The target is the probable endolytic peptidoglycan transglycosylase RlpA from an Acidobacteriota bacterium.

Target sequence: MVGIGLVLSATIPTVYAAQQVAGHPSVLDTQIGDATLYAARFEGRKTASGLIFEGDKAMAAHRTYPFGTVVRVTYLRNRRSVTVVIVDRGPYGKNRQEGAIIDLSPVAAKRLGMLRVGQARVKLEVLAWGNGKYLN

Starting nanobody, numbered sequentially along its chain: QVQLQESGGGLVQAGGSLRLSCAASGSISSFVSMGWYRQAPGKQRELVAVIIAEIALYADSVKGRFTISRDNAKNTVYLQMDSLRPEDTAVYYCNARSWRDPNVTYWGQGTQVTVSS

Predicted complex (target, then binder):
């Protein structure tokens, strides 16, 4: 046996790669807008879902997605992605007025490579809707 | 085609510990979430703990005392319950959603946990 370069099936069309993964999640909704970063003062505070905010977990705030919704966030500039869970409401105020659609925990922002800039143009893809009732 | 089987329930004295297990069967190779709900007599079913996209979430009443974990290779979720109290007495139900059918929720048949004072 030889690891033949033809397994450079990396040239296998993207269609094949998308089709070979059984259980690949369907994208249920898509939004484009800005992501911003949770402020450090929120660490340990109760979020709108009733869950405690932990900046080292991939938690996020969104104005309308049900709590527990699983979202893939892609930073459009560098194409990096992170999967987050919606646990809170927001962003509001000036950030909303300037186009923010999601607040990200520090760990999620770090994984995207946006921690230093603090605000980034992102695509959101809903992978699974939450039940909306986490802890009320 | 998903079947969930809970185990590890029983009778324990207050202050004690139990570990619940929930194994999923069938063809599902991954789940978007797995977790635990409980229902005491005369009460509504309530969330205890769940793992969604590798993030553990807990009800306030159990945080610090219960720990949820998941073995993705076995599609099994565990609930380590420490410092048990009589008010933790309930039937505990395993819950799961798969990436393949995320709108479909699977439930186990439940396992009784009784905490004596």
């Amino acid at each position: 046996m030889v690891g033949i370069g033809l397994v450079l099936s990396a040239t296998i069309p993207t269609v094949y790669a998308a089709q070979q993964v059984a259980g690949h999640p369907s994208v249920l909704d898509t939004q484009i807008g800005d992501a911003t970063l949770y402020a450090a003062r929120f660490e340990g505070r109760k979020t709108a879902s009733g869950l405690i905010f932990e900046g080292d977990k991939a938690m996020a705030a969104h104005r309308t997605y049900p709590f527990g919704t699983v979202v893939r966030v892609t930073y459009l500039r560098n194409r990096r992605s992170v999967t987050v869970v919606i646990v809170d409401r927001g962003p509001y105020g000036k950030n909303r007025q300037e186009g923010a659609i999601i607040d990200l925990s520090p760990v999620a922002a770090k994984r995207l490579g946006m921690l230093r800039v603090g605000q980034a143009r992102v695509k959101l893809e809903v992978l699974a809707w939450g039940n909306g009732k986490y802890l009320n | 085609q998903v079947q969930l089987q809970e185990s590890g329930g029983g009778l324990v004295q207050a202050g004690g510990s139990l570990r619940l297990s929930c194994a999923a069967s069938g063809s599902i190779s991954s789940f978007v979430s797995m977790g635990w709900y409980r229902q005491a007599p005369g009460k509504q079913r309530e969330l205890v703990a769940v793992i969604i996209a590798e993030i553990a979430l807990y009800a306030d009443s159990v945080k610090g005392r219960f720990t949820i974990s998941r073995d993705n290779a076995k599609n099994t979720v565990y609930l380590q319950m420490d410092s048990l109290r009589p008010e933790d007495t309930a039937v505990y139900y395993c819950n799961a959603r798969s990436w393949r059918d995320p709108n479909v929720t699977y439930w186990g048949q439940g396992t009784q946990v009784t905490v004596s004072s």

Every structure and outcome here is computed, and none has been confirmed by experiment.

Trial 1. Is I55A+R97N harmful or helpful to the complex with the target?

Prediction: Harmful. In the starting design, Ile55 in CDR2 rests against the target's Lys57, Ala58 and Val85, while Arg97 in CDR3 hydrogen-bonds to the backbone of target Trp129. With both side chains shortened, the nanobody cannot be placed reliably, and we cannot tell which change is responsible. The starting design remains the current lead.

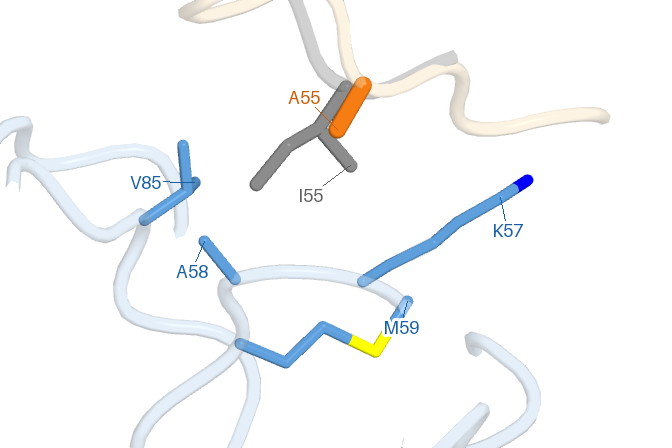
I55A overlaid on the earlier pose, with the old side chain gray, the new one orange, and target Lys57, Ala58, Met59 and Val85 blue. Throughout, dashed lines are the polar contacts of just the one model drawn; the description keeps to bonds found in a majority of the models.

Trial 2. Assume P102E is introduced. Is binding predicted to drop?

Prediction: No, it stays about level. Pro102 in CDR3 leans on target Ala128, whereas glutamate finds no lasting partner. As the pose shifts, binder Val32 meets target Val70 and binder Ala56 forms a backbone hydrogen bond to target Lys57, but binder Lys63 leaves target Ile52. Gains and losses may cancel, and the change is not kept.

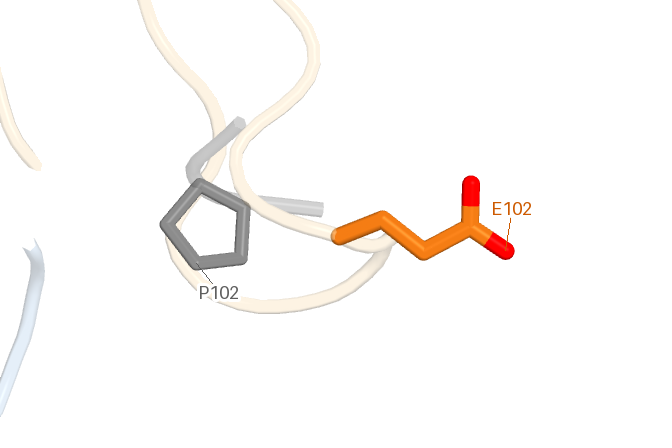
P102E, with the old binder overlaid on the new pose and no target residue close enough to draw.

Trial 3. Is the A53Y variant going to bind the target worse?

Prediction: No, better. Ala53 in CDR2 touches target Val70, and the larger tyrosine reaches Thr83. The pose adjusts, bringing binder Leu47 onto target Leu51 and giving binder Ala56 its backbone bond to target Lys57. The ring probably covers strand surface that a methyl group leaves bare. This variant becomes the current lead.

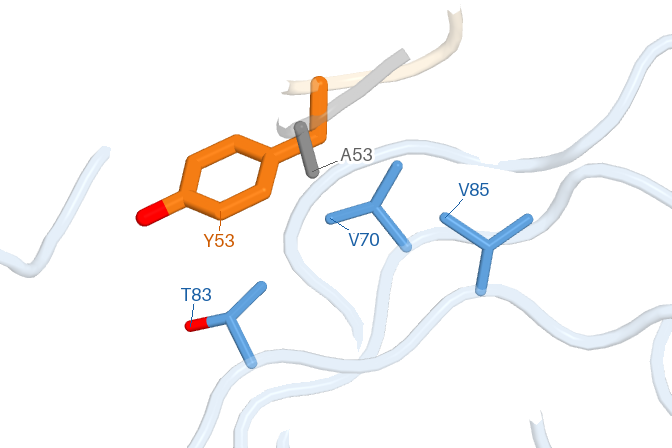
A53Y beside target Val70, Thr83 and Val85.

Trial 4. Does R97Q harm or help the complex?

Prediction: It harms it. Glutamine preserves the hydrogen bond that Arg97 makes to the backbone of target Trp129, so that contact does not explain the decline. Arginine's charge or longer reach may matter, and it stays.

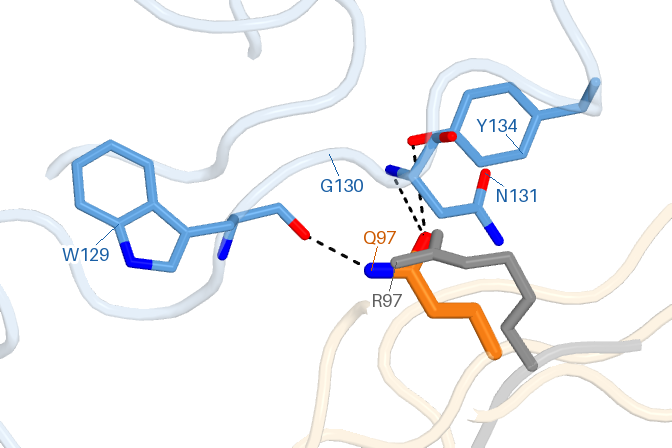
R97Q beside target Trp129, Gly130, Asn131 and Tyr134.

Trial 5. Suppose we introduce I52R. Is binding expected to fall?

Prediction: Yes, it falls. The binder's Ile52, in CDR2, sits against target Val85. Arginine instead touches target Gly68 and Tyr134 and hydrogen-bonds to the backbones of Gly68 and Trp129. The shifted pose adds a salt bridge from binder Glu54 to target Arg111, but separates binder Leu47, Ala56 and Leu57 from target Leu51, Lys57 and Met59, respectively. The new polar bonds apparently fail to repay the lost packing, so we keep isoleucine.

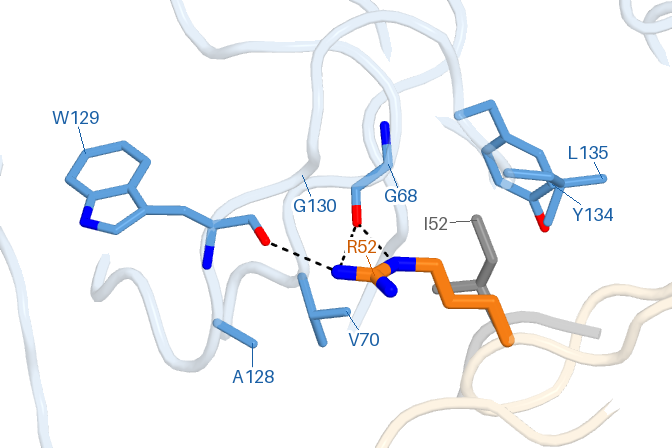
I52R near target Gly68, Val70, Trp129 and Tyr134.

Trial 6. Will the L57E variant bind worse?

Prediction: Yes, far worse. Leu57 in CDR2 nestles among the target's Leu51, Met59 and Val87, and with glutamate no dependable pose emerges. Pressing a carboxylate into this hydrophobic patch would strip away its water without supplying a partner, a likely reason. Leucine stays.

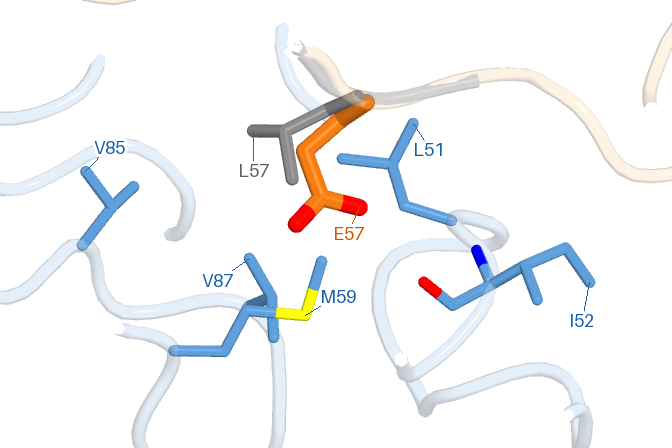
L57E overlaid on the earlier pose, near target Leu51, Met59 and Val87.

Trial 7. Is P102V harmful or helpful at this interface?

Prediction: Harmful. In the current lead, Pro102 only grazes target Ala128, while valine settles against it. The contacts do not explain why this fares worse, especially as glutamate was tolerated here before. The change is dropped.

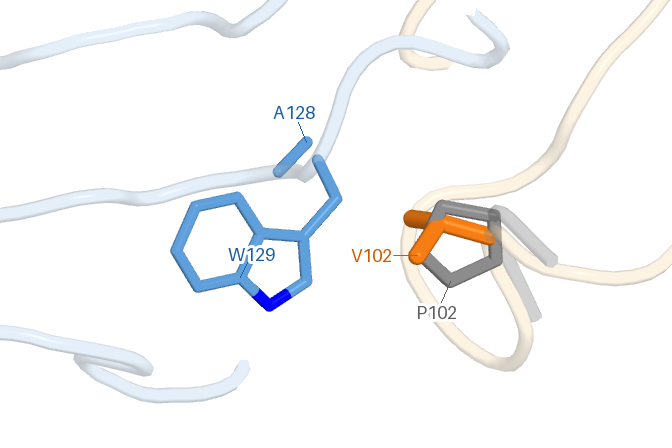
P102V beside target Ala128 and Trp129.

Trial 8. Assume the binder carries E54D. Is binding predicted to weaken?

Prediction: Yes, it weakens. Neither glutamate nor the shorter aspartate holds a consistent target contact from this CDR2 position, so the contacts offer no reason. The binder keeps Glu54.

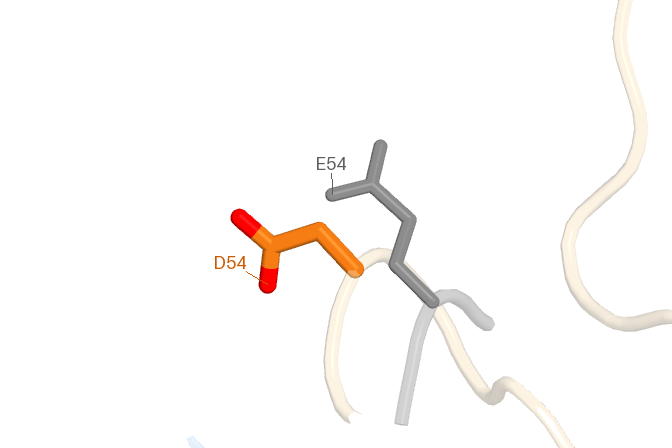
E54D, with no target residue near enough to draw.

Trial 9. Is Y58R going to make the nanobody bind worse?

Prediction: No, better. Tyr58 in CDR2 forms a backbone-to-backbone hydrogen bond with the target's Ile52. Arginine retains it and adds a salt bridge to the target's Glu54. Framework Lys63 gives up its own bridge to that glutamate and bonds to the backbone of target Gly44, while binder Ile55 leaves target Lys57. Arginine may be the better-placed partner for the acid. The current lead now carries A53Y+Y58R.

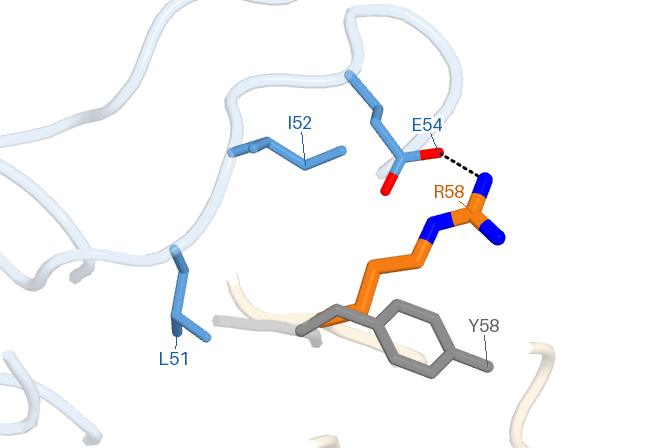
Y58R beside target Leu51, Ile52 and Glu54.

Trial 10. Does W99S harm or help the complex?

Prediction: It harms it. Trp99 in CDR3 spreads across the target's His24, Pro25, Leu127 and Ala128, where serine maintains no contact. The pose moves and binder Ile52 picks up target Gly68 and Tyr134, but this seems a poor substitute for the broad indole ring. Tryptophan stays.

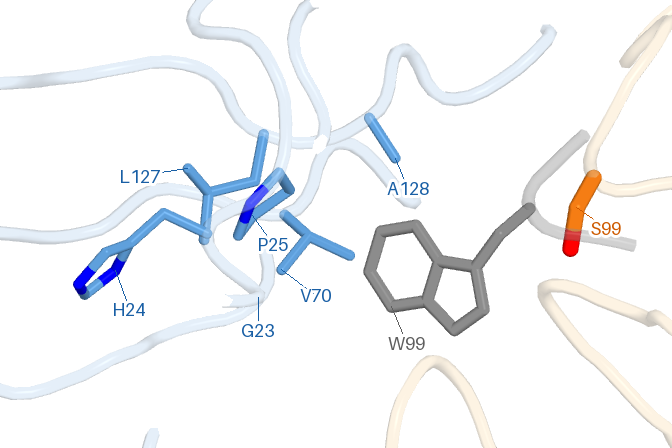
W99S near target His24, Pro25, Leu127 and Ala128.

Trial 11. Suppose L57Y is introduced. Is binding predicted to drop?

Prediction: Yes, sharply. Where leucine fits against target Leu51, Met59 and Val87, tyrosine leaves the nanobody without a credible placement. A rigid ring tipped with a hydroxyl is probably too bulky or too polar for this patch. The current lead stands.

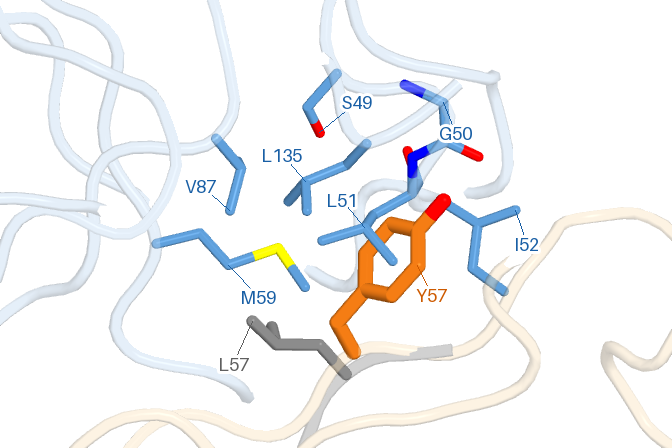
L57Y overlaid on the earlier pose, near target Leu51, Met59 and Val87.

Trial 12. Will the I52Y+R58S variant bind the target worse?

Prediction: Yes, much worse. In the current lead, binder Ile52 contacts target Val85, and Arg58 bonds to the target's Ile52 and Glu54. The variant's pose is too uncertain to read. Tyrosine may crowd its site, and serine cannot form the salt bridge, but their effects cannot be separated. Neither is kept.

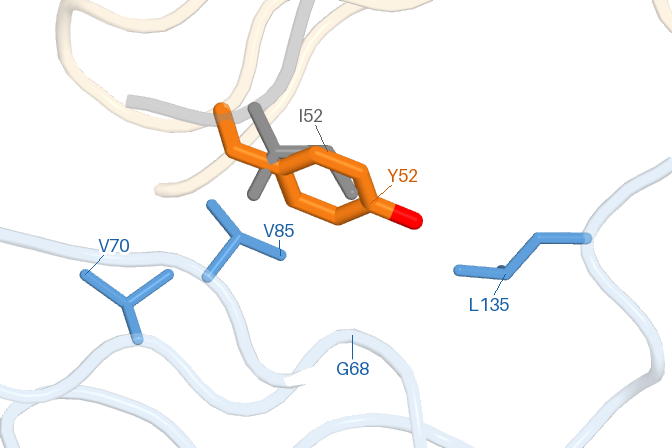
I52Y near target Gly68, Val70, Val85 and Leu135.

Trial 13. Is A56I+W99Q harmful or helpful to the complex?

Prediction: Very harmful. Ala56 in CDR2 supplies the backbone bond to target Lys57, and Trp99 covers the surface around target Pro25 and Leu127. With both replaced, no reliable arrangement appears. Losing the indole plausibly contributes, given W99S, though the added bulk at position 56 could too. We keep the current lead.

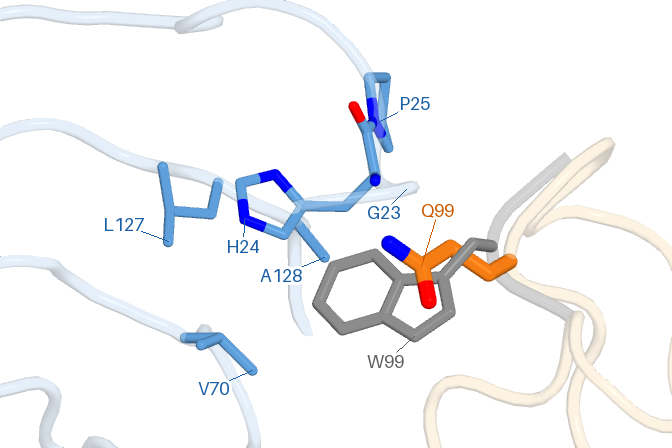
W99Q overlaid on the earlier pose, near target His24, Pro25, Leu127 and Ala128.

Trial 14. Assume I52T is introduced. Is binding expected to decline?

Prediction: Yes, steeply. Threonine still touches target Val85, as isoleucine does, but the pose shifts. Binder Leu47 gains target Tyr134, while binder Tyr53 and Trp99 lose target Val70 and His24, respectively. With arginine also unfavorable, we can infer that this position needs a nonpolar side chain of about isoleucine's size. Isoleucine stays.

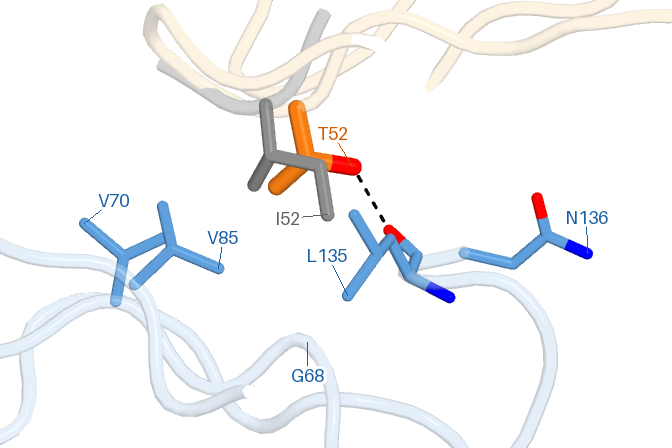
I52T near target Gly68, Val70 and Val85.

Trial 15. Is the A56G+L57Y variant going to bind worse?

Prediction: Yes, far worse. Gly56 lacks alanine's backbone bond to target Lys57, and Tyr57 lies against target Asn131 and Tyr134, away from leucine's hydrophobic patch. In this altered pose, binder Ile55 loses target Val84 and Val85, and binder Lys63 loses target Ile52. L57Y fares very badly alone, and glycine's flexibility does not rescue it. Both changes are discarded.

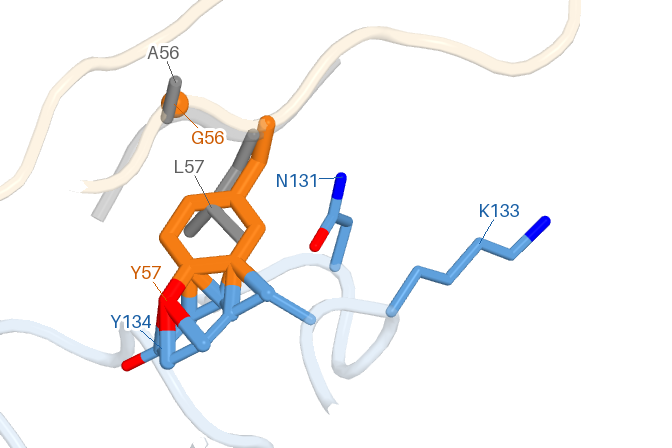
A56G+L57Y, with the old binder overlaid on the new pose, near target Asn131, Lys133 and Tyr134.

Trial 16. Does I55V+T105E harm or help the complex?

Prediction: It helps. Val55 retains isoleucine's contacts with target Ala58 and Val85 but lets go of Val84. In CDR3, Thr105 has no regular partner, whereas glutamate just brushes target Asn131. Binder Leu47, Val50 and Ile52 all close onto target Tyr134, although Trp99 loses target His24. Tighter packing around that tyrosine may explain the gain, but neither change can take the credit alone. Both join the current lead.

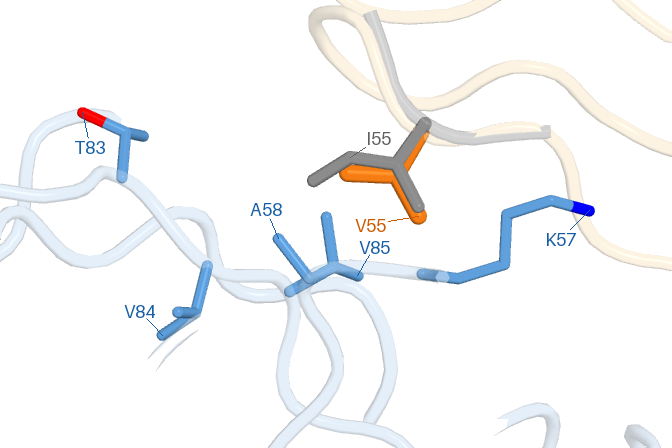
I55V near target Lys57, Ala58, Val84 and Val85.

Trial 17. Suppose we introduce L57M. Is binding predicted to drop?

Prediction: No, it rises. Methionine keeps leucine's contacts with target Leu51 and Met59 and trades Val87 for Val85. Binder Leu47 and Val50 also meet target Leu51, although binder Arg58 comes near the like-charged target Lys57. A flexible, nonpolar chain probably molds itself to this patch as glutamate and tyrosine cannot. The change is kept.

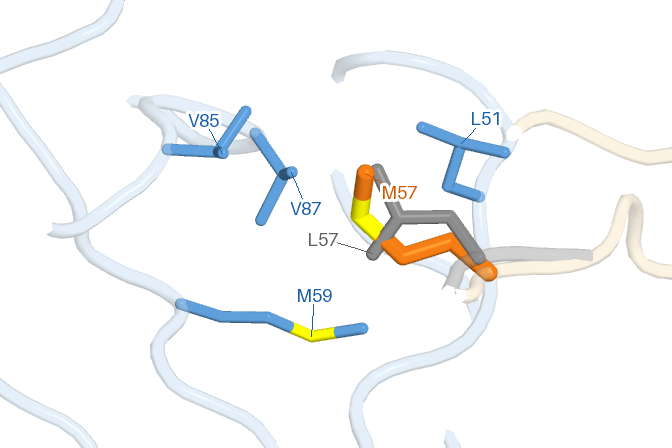
L57M among target Leu51, Met59, Val85 and Val87.

The best design overall carries A53Y+I55V+L57M+Y58R+T105E. It has a confidently modelled interface and is predicted to bind far better than the starting nanobody.

Final sequence: QVQLQESGGGLVQAGGSLRLSCAASGSISSFVSMGWYRQAPGKQRELVAVIIYEVAMRADSVKGRFTISRDNAKNTVYLQMDSLRPEDTAVYYCNARSWRDPNVEYWGQGTQVTVSS

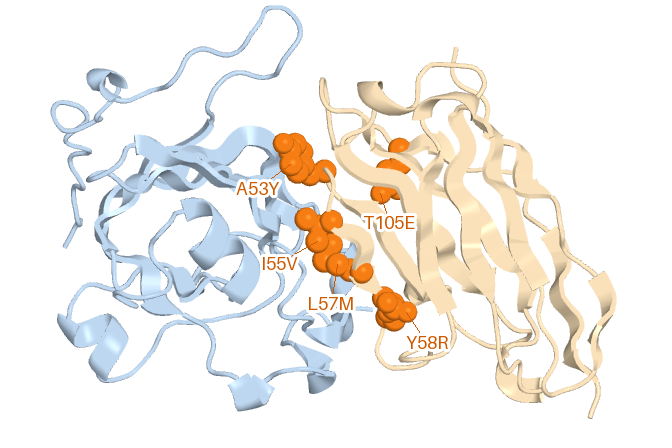
The whole final complex, with the target pale blue, the binder pale orange and side chains that differ from the start as orange spheres.

So what does this target want from a binder? The predictions favor a hydrophobic center built mainly from CDR2. Binder Leu47 and Val50 cover target Leu51 and Tyr134, Ile52 spans target Val85 and Tyr134, and Val55 meets target Ala58 and Val85. Position 57 is best as methionine, against target Leu51, Met59 and Val85. Large aromatics suit positions 53 and 99, with tyrosine on target Val70 and Thr83 and tryptophan on target Pro25, Leu127 and Ala128.

Around that center, the predictions favor polar groups with specific partners. Binder Ala56, Arg58, Asp60 and Lys63 make backbone-mediated hydrogen bonds to target Lys57, Ile52, Gly50 and Gly44, respectively. Arg58 also pairs with target Glu54, and Arg97 bonds to target Trp129 and Tyr134. Glu105 finally reaches target Asn131 and forms a salt bridge with Lys133, though its own contribution is untested.

The predictions argue against charged or polar replacements at binder positions 52 and 57, against tyrosine at 57, and against shrinking Trp99 or Arg97. They also prefer Glu54 to aspartate and Pro102 to valine, for reasons the contacts do not reveal.